# Point mutations in a nanobody against an Amycolatopsis histidine phosphatase family protein

Target, a histidine phosphatase family protein from Amycolatopsis: MDAPRRLIVVRHAKSDWTDDLPDHDRPLAPRGLRAAPKLGRWLVDAGYVPELVFCSTARRTRETWQHVAGELPAAPPVTFDEDLYGADVPELLNAASRTPPEVTAVALVAHEPGVSDLTLHLAGHGDDTRAVQVKFPTGAAAVLETTDPWDALAAAKLVAFFRPREA

Starting nanobody (VHH), numbered sequentially along the chain: QLQLVESGGGLVQAGGSLRLSCTASGSTSKMGWFRQGPGKEREFVASINRSGRYKYYADSVKGRFTISRDNAKNTLYLQMNSLKSEDTAVYYCAAREPGAEGRDFDHWGKGTRVTVSS

In silico complex, binder last:
């Protein structure tokens, strides 16, 4: 009877490597700036708009979500979390665990390899996750559905995988 | 190039305590401790994320070992209490550079030897 919980795992859009900046401060490249709104429009069209967002503090993840959120009907609350910068599966799960139980859709905006590893950790290495096993491109998002509580995520189904070039 | 230098190893009696340190030559993302006992493969001991907020332990050391870090000093610590003979190993410091979008740990120290006598 309960609605499933949705976890949307987002890899930041393509970043710019041409400036001599610290990694944390690298901005999106022009291609990344063009790609991020496509994810936003897709989230609306597919019905996957999150109610809450946890986003890495890196400039490229913040800029990605800024441009995604610009396409949403209303921007959801965002927490910027330094522990998501370069996070592995445990840090990503810890962030999702902070989601209030009444929230049914949350996004994590983070980095590879953590986004692939989390998606495959929850959804497995079967035929339905083959695209993720091959590549989780910049600007892409995996949509996972589960009946697990946020503080005990163990398994989920990959129900969609958005890639900007195919959109 | 990031360098990691461990210290604090030595000989200690079973039931005793020892504190390991690892100084990094620059900023790091996650850090961790691994160990290799005589004739054994290297195994995970503990890790800590960049901010120090999240700490992870192998089951064999939970409740006895505490990992911590001081980012102002670029230093990682392992407090080892209630030591057992099976804790005898070379202990390695491991780290990931900030912003590396690669594998788990990409830098390793040379290790510090811990011997627990019964």
């Amino acid at each position: 009877m309960d609605a499933p919980r949705r976890l949307i795992v987002v890899r930041h859009a393509k970043s710019d490597w041409t400036d001599d900046l610290p990694d944390h401060d690298r901005p999106l490249a022009p291609r990344g700036l063009r790609a991020a709104p496509k994810l936003g429009r897709w989230l609306v069209d597919a019905g996957y708009v999150p109610e809450l967002v946890f986003c890495s503090t890196a400039r490229r993840t913040r800029e990605t979500w800024q441009h995604v959120a610009g396409e949403l009907p209303a921007a959801p609350p965002v927490t910027f979390d330094e522990d998501l910068y370069g996070a592995d599966v445990p840090e990503l799960l810890n962030a999702a665990s902070r989601t209030p139980p009444e929230v049914t859709a949350v996004a994590l905006v983070a980095h590879e390899p953590g986004v692939s590893d989390l998606t495959l950790h929850l959804a497995g290495h079967g035929d339905d996750t083959r695209a993720v096993q091959v590549k989780f491109p910049t600007g892409a998002a995996a949509v996972l559905e589960t009946t697990d509580p946020w503080d005990a995520l163990a398994a989920a189904k990959l129900v969609a995988f958005f890639r900007p070039r195919e959109a | 190039q990031l360098q990691l230098v461990e210290s604090g190893g030595g000989l200690v009696q079973a039931g005793g305590s020892l504190r390991l340190s690892c100084t990094a030559s620059g900023s790091t993302s996650k850090m961790g401790w691994f160990r290799q006992g005589p004739g054994k493969e290297r195994e995970f001991v503990a890790s800590i994320n960049r901010s120090g907020r999240y700490k992870y332990y192998a089951d064999s050391v939970k409740g006895r070992f505490t990992i911590s870090r001081d980012n102002a000093k670029n230093t990682l610590y392992l407090q080892m209490n209630s030591l057992k003979s099976e804790d005898t190993a070379v202990y390695y410091c491991a780290a990931r550079e900030p912003g590396a979008e690669g594998r788990d740990f990409d830098h390793w120290g040379k290790g510090t030897r811990v011997t627990v006598s019964s």

All structures and binding changes described here are computed predictions, not laboratory measurements.

## Round 1: Glu101→Leu

The Glu101→Leu variant is predicted to bind more weakly than its parent, the starting nanobody, and is dropped. The mutation replaces a carboxylate with a hydrophobic side chain. Neither design is placed reliably on the target, so contacts cannot explain the loss.

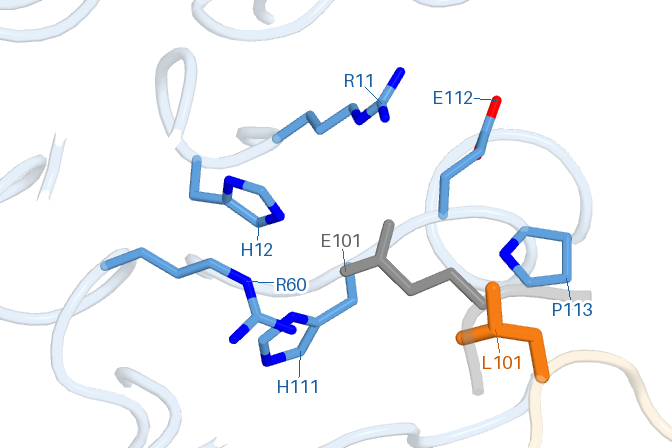
Glu101→Leu, with the old side chain in gray, the new one in orange and target residues, including Arg11, His12 and Glu112, in blue. Throughout, dashed lines are the polar contacts of just the one model drawn; the description keeps to bonds found in a majority of the models.

## Round 2: Arg50→Glu

Modelling suggests that Arg50→Glu leaves affinity lower than before, so the parent stays. The charge reversal may remove a useful attraction, but neither design has a dependable binding mode in which to check this.

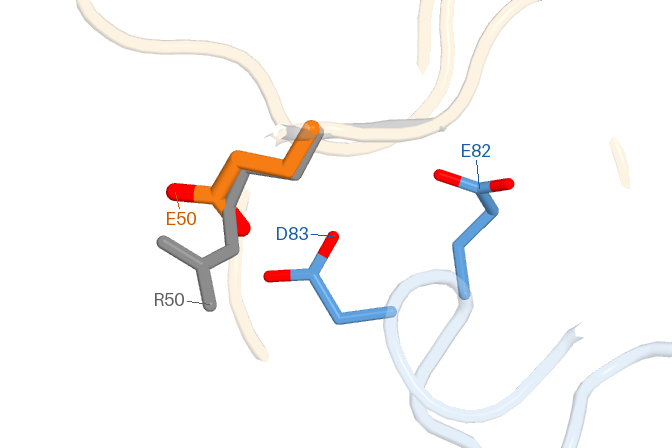
Arg50→Glu near target Glu82 and Asp83, with the parent laid onto the variant's pose.

## Round 3: Arg50→His

Under Arg50→His, predicted affinity goes down, and arginine is again retained. Histidine is shorter and mostly neutral, which suggests that reach or positive charge matters here, although the nanobody's placement remains uncertain.

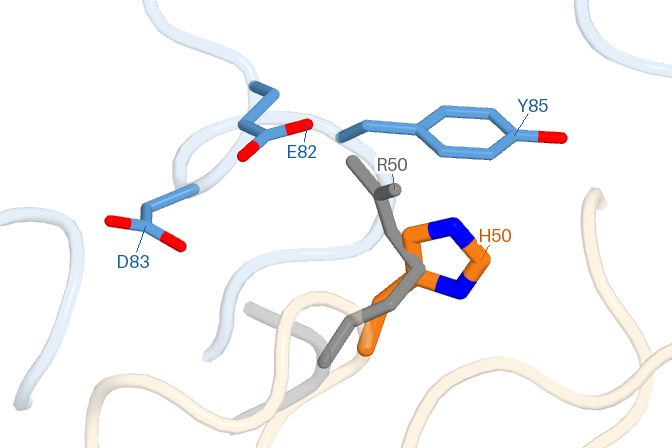
Arg50→His beside target Glu82, Asp83 and Tyr85.

## Round 4: Ser51→Tyr

With Ser51→Tyr, the nanobody is expected to bind less tightly, and the starting design remains the parent. Tyrosine keeps a hydroxyl but carries it on a large ring. Bulk may be the problem, though there are no reliable contacts to confirm it.

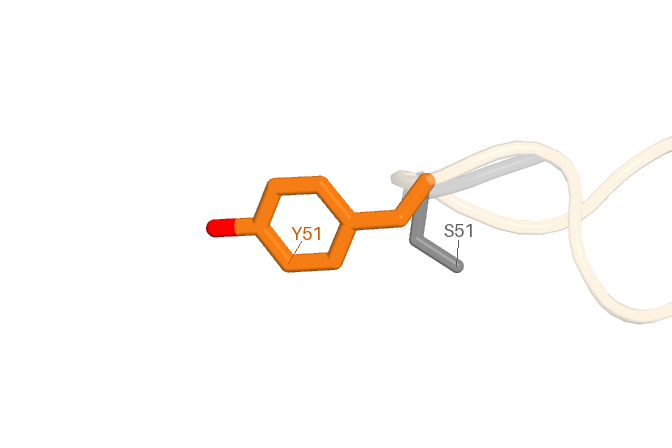
Ser51→Tyr, with the parent laid onto the variant's pose and no target residue close enough to draw.

## Round 5: Tyr54→Phe

The Tyr54→Phe variant is predicted to bind more tightly and becomes the parent. The nanobody now adopts a well-defined position, with its Phe54 resting against target Asp83, Glu91 and Asn94. Only the ring hydroxyl has been removed, so a plausible reading is that this patch accepts an aromatic ring but accommodates the extra polar group poorly.

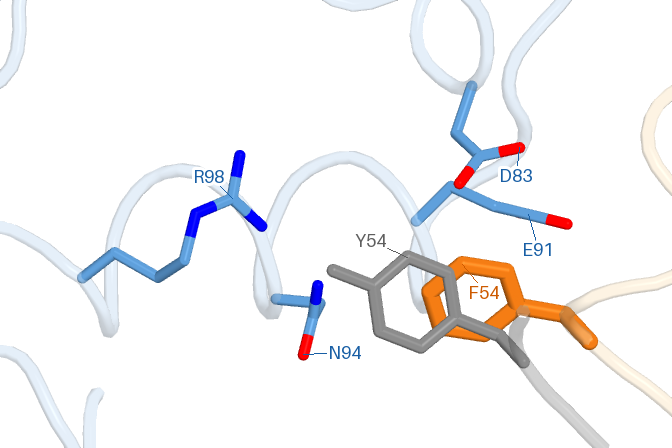
Tyr54→Phe among target Asp83, Glu91, Asn94 and Arg98.

## Round 6: Phe54→His

Modelling suggests that Phe54→His leaves affinity far lower, and the mutation is rejected. The parent's packing against target Asp83, Glu91 and Asn94 gives way to an uncertain placement. The smaller, more polar imidazole seems a poor substitute for a phenyl ring.

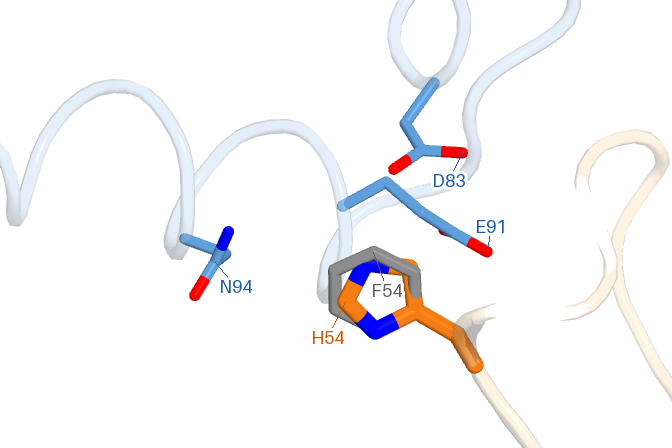
Phe54→His laid onto the parent's pose, with target Asp83, Glu91 and Asn94.

## Round 7: Phe54→Trp

Under Phe54→Trp, computed affinity falls sharply, so Phe54 stays. The variant has no clear binding mode. Aromatic character alone is apparently insufficient, and the indole may be too large for the space beside target Asp83, Glu91 and Asn94.

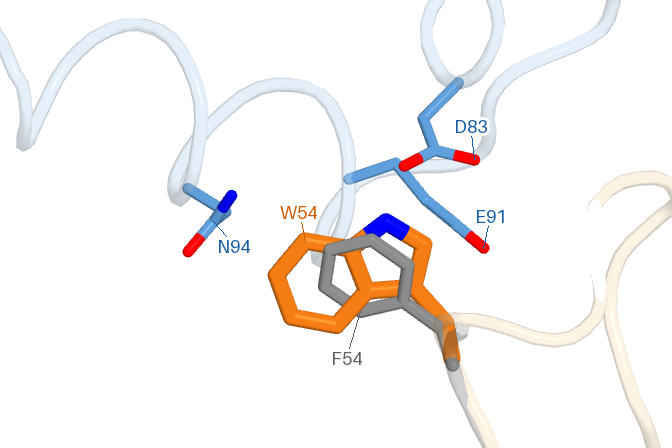
Phe54→Trp laid onto the parent's pose, with target Asp83, Glu91 and Asn94.

## Round 8: Phe54→Glu

With Phe54→Glu, the nanobody is expected to bind far less tightly, and the parent is kept. The complex is no longer well defined. Glutamate removes the ring and would bring a negative charge next to target Asp83 and Glu91, probably adding repulsion to lost packing.

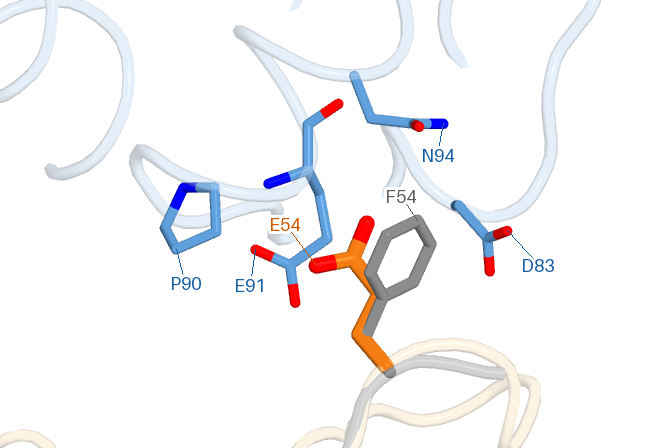
Phe54→Glu laid onto the parent's pose, with target Asp83, Pro90, Glu91 and Asn94.

## Round 9: Asn49→Gly

The Asn49→Gly variant is predicted to bind much more weakly and is discarded. In the parent, Asn49 forms a hydrogen bond with target Asp83, whereas the variant cannot be placed reliably. Glycine has no side chain to donate that bond and may also loosen the backbone.

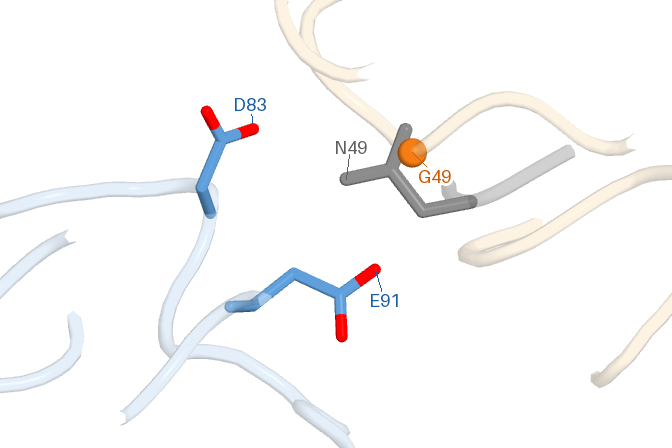
Asn49→Gly near target Asp83 and Glu91.

## Round 10: Ser29→Val

Modelling suggests that Ser29→Val lowers affinity, so serine is retained. Ser29 makes no consistent contact with the target, yet the valine variant's placement is uncertain. The contacts do not explain this result.

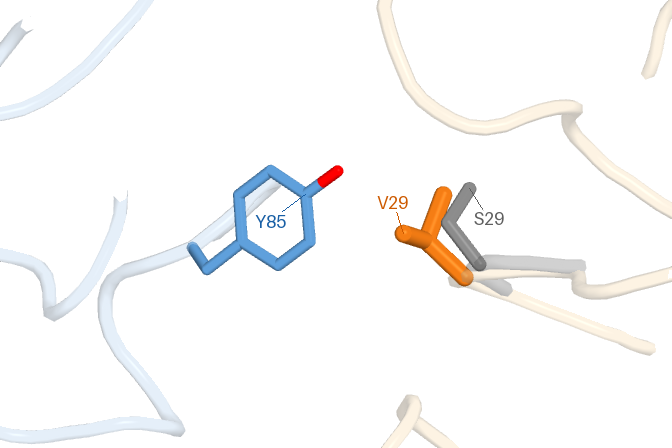
Ser29→Val near target Tyr85.

## Round 11: Pro98→Tyr

Under Pro98→Tyr, predicted affinity goes down, and the parent is unchanged. Pro98, in the nanobody's third binding loop, lies against target Asp23, while the variant finds no settled position. Proline restricts the backbone, so replacing it with a bulky tyrosine may disturb the loop's shape as well as this contact.

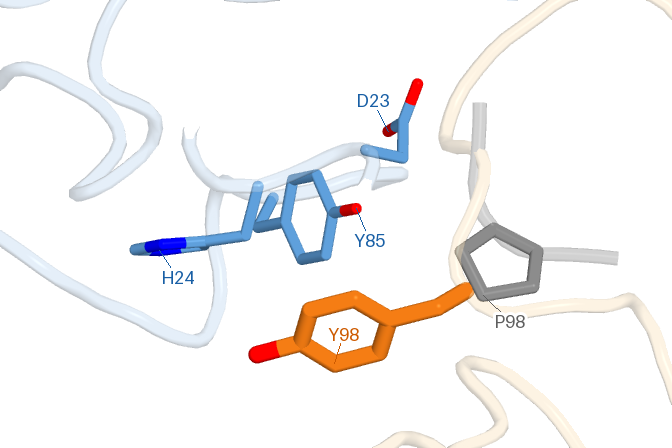
Pro98→Tyr with target Asp23, His24 and Tyr85.

## Round 12: Asn49→Ala

With Asn49→Ala, the nanobody is expected to bind far less tightly, so Asn49 stays. A methyl group cannot form the hydrogen bond to target Asp83, and the binding mode becomes unclear. Because alanine lacks glycine's flexibility, the missing amide is the likelier cause of both losses.

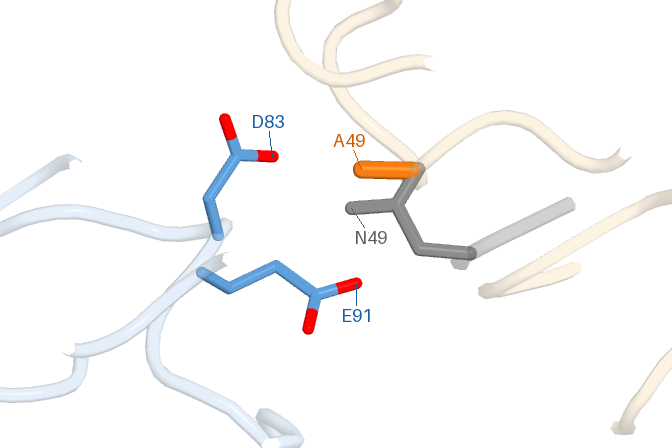
Asn49→Ala near target Asp83 and Glu91.

## Round 13: Ser51→Thr

The Ser51→Thr variant is predicted to bind much more tightly and becomes the parent, now carrying Tyr54→Phe + Ser51→Thr. Threonine preserves serine's hydrogen bond to target Asp83 and adds packing against target Glu82. Nanobody Arg50 gains a salt bridge with that same glutamate and a hydrogen bond to its backbone, and nanobody Arg103 comes to lie against target Asp117.

The added methyl group may fill a small gap and steady the loop, positioning the neighbouring arginine. A small gap would also fit the loss with tyrosine in round 4, although that variant had a different parent.

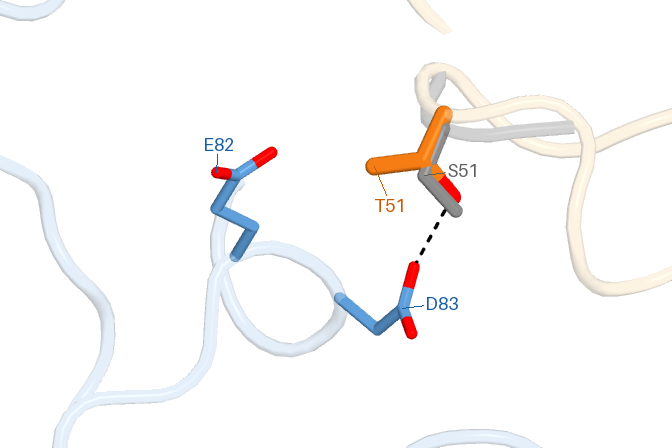
Ser51→Thr beside target Glu82 and Asp83.

## Round 14: Asn49→Gln

Modelling suggests that Asn49→Gln leaves affinity far lower than before, and it is not carried forward. The parent's hydrogen bond to target Asp83 gives way to a poorly defined complex, even though glutamine keeps the amide and is only one methylene longer. Taken with glycine and alanine, this implies a need for an amide at asparagine's reach.

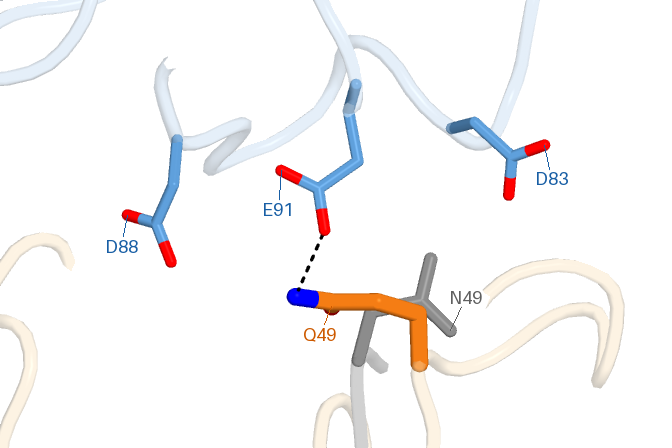
Asn49→Gln with target Asp83, Asp88 and Glu91.

## Round 15: Tyr56→Asn

Under Tyr56→Asn, predicted affinity goes up, and the variant becomes the parent. Tyr56 lies against target Pro90 and forms a hydrogen bond with target Glu91, whereas Asn56 makes no lasting contact. Elsewhere, nanobody Phe54 gains packing with target Pro90 and nanobody Thr51 with target Asp83, while nanobody Arg103 loses its packing with target Asp117.

Removing the large ring may let Phe54 and Thr51 seat more closely, outweighing the contacts given up.

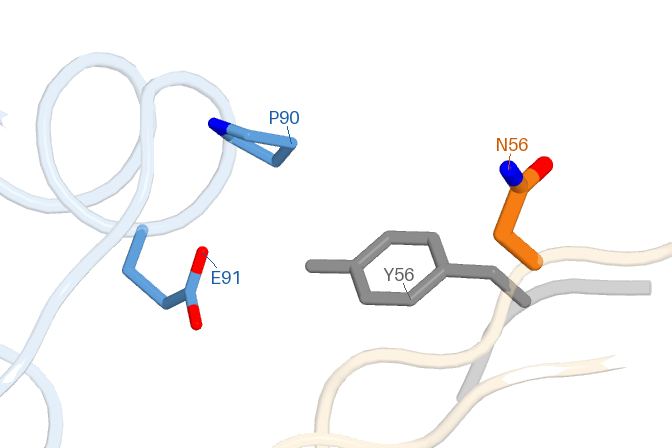
Tyr56→Asn near target Pro90 and Glu91.

## Round 16: Glu101→Phe

With Glu101→Phe, the nanobody is expected to bind far less tightly, so glutamate is kept. Glu101 forms a salt bridge with target Arg11 and touches target Glu112. Phenylalanine instead rests against target Tyr85, Gly86 and His111, and the backbone of nanobody Gly99 loses its hydrogen bond to target Asp23.

The new packing apparently cannot replace these polar interactions. Leucine's loss in round 1 is consistent with a preference for negative charge here.

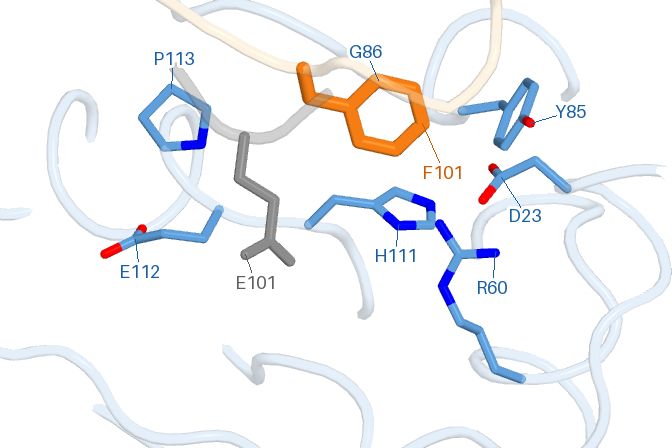
Glu101→Phe among target residues including Asp23, Tyr85, Gly86, His111 and Glu112.

## Round 17: Arg50→Tyr

The Arg50→Tyr variant is predicted to bind more weakly than the parent and is dropped. Tyrosine retains packing against target Tyr85 but loses both the salt bridge to target Glu82 and the hydrogen bond to its backbone. The nanobody shifts, bringing its Ser29 against target Tyr85 and taking its Glu101 off target Glu112. Glutamate, histidine and tyrosine all fall short of arginine, which points to a need for a long, positively charged side chain.

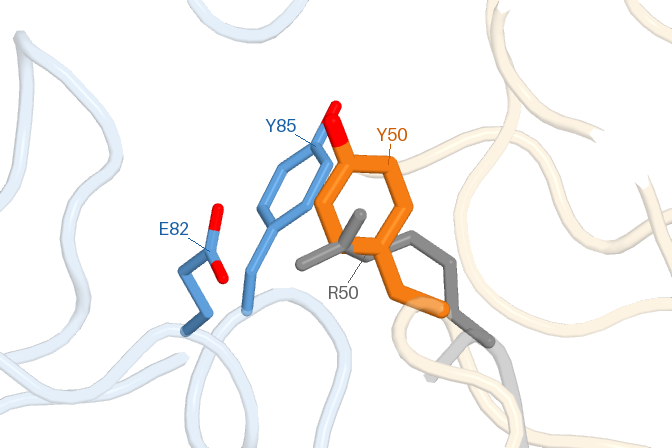
Arg50→Tyr beside target Glu82 and Tyr85.

## Round 18: Gly102→Met

Modelling suggests that Gly102→Met leaves affinity about where it was, and the parent is retained. Both residues only graze target Pro113, so the added side chain seems to find little to engage.

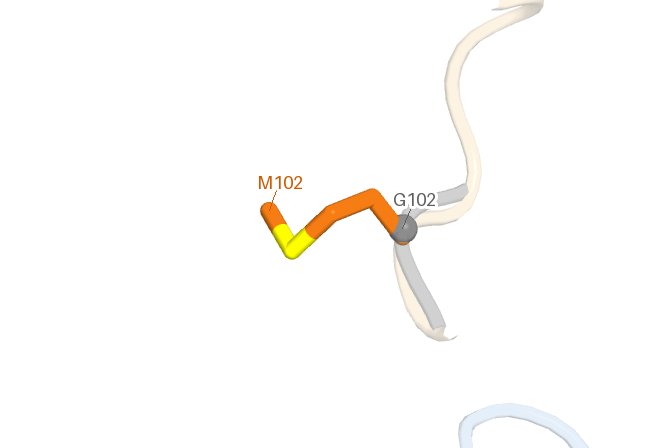
Gly102→Met, with no target residue close enough to draw.

## Ser51→Thr + Tyr54→Phe + Tyr56→Asn

The highest-ranked design is the round 15 variant, Ser51→Thr + Tyr54→Phe + Tyr56→Asn. It is predicted to bind far more tightly than the starting nanobody, and its interface is modelled with confidence.

Final sequence: QLQLVESGGGLVQAGGSLRLSCTASGSTSKMGWFRQGPGKEREFVASINRTGRFKNYADSVKGRFTISRDNAKNTLYLQMNSLKSEDTAVYYCAAREPGAEGRDFDHWGKGTRVTVSS

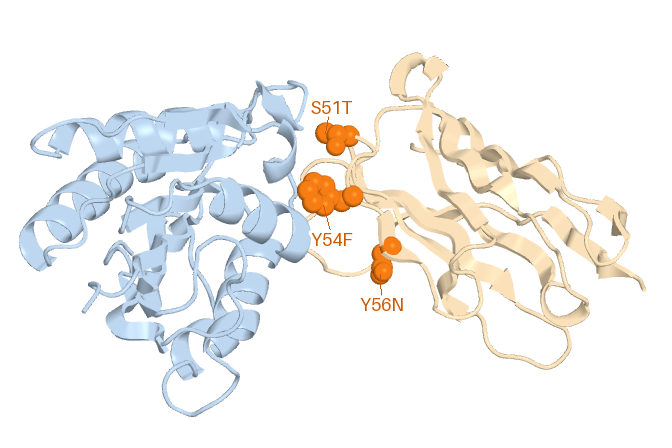
The whole final complex, with the target in pale blue, the nanobody in pale orange and side chains that differ from the start as orange spheres.

## What the predictions favor against this target

The site is largely acidic, and the predictions favor a binder that meets it with positive charges and well-placed hydrogen bond donors. Around target Glu82 and Asp83, which lie in a helix, the preferred nanobody residues are asparagine at 49 for its short amide, arginine at 50 for charge and reach, and threonine at 51 for a hydroxyl with a little extra packing. Further salt bridges join nanobody Arg53 to target Glu82 and Asp83, nanobody Lys30 and Arg96 to target Asp88, and nanobody Arg103 to target Asp117, although no mutation tests these positions.

Nanobody position 54 favors a plain phenyl ring, set against target Asp83, Pro90, Glu91 and Asn94. Nearby position 56 does better with the smaller asparagine than with tyrosine, despite giving up direct contact. In the third binding loop, the predictions favor keeping Pro98 and Glu101, the latter pairing with target Arg11 as an exception to the general preference for positive charge.

The changes to avoid in the binder are shortening or lengthening Asn49, removing the charge of Arg50, placing a bulky ring at 51, making 54 larger or more polar, and making 101 hydrophobic. Valine at 29 is also disfavored, for no evident reason, and methionine at 102 brings no predicted gain.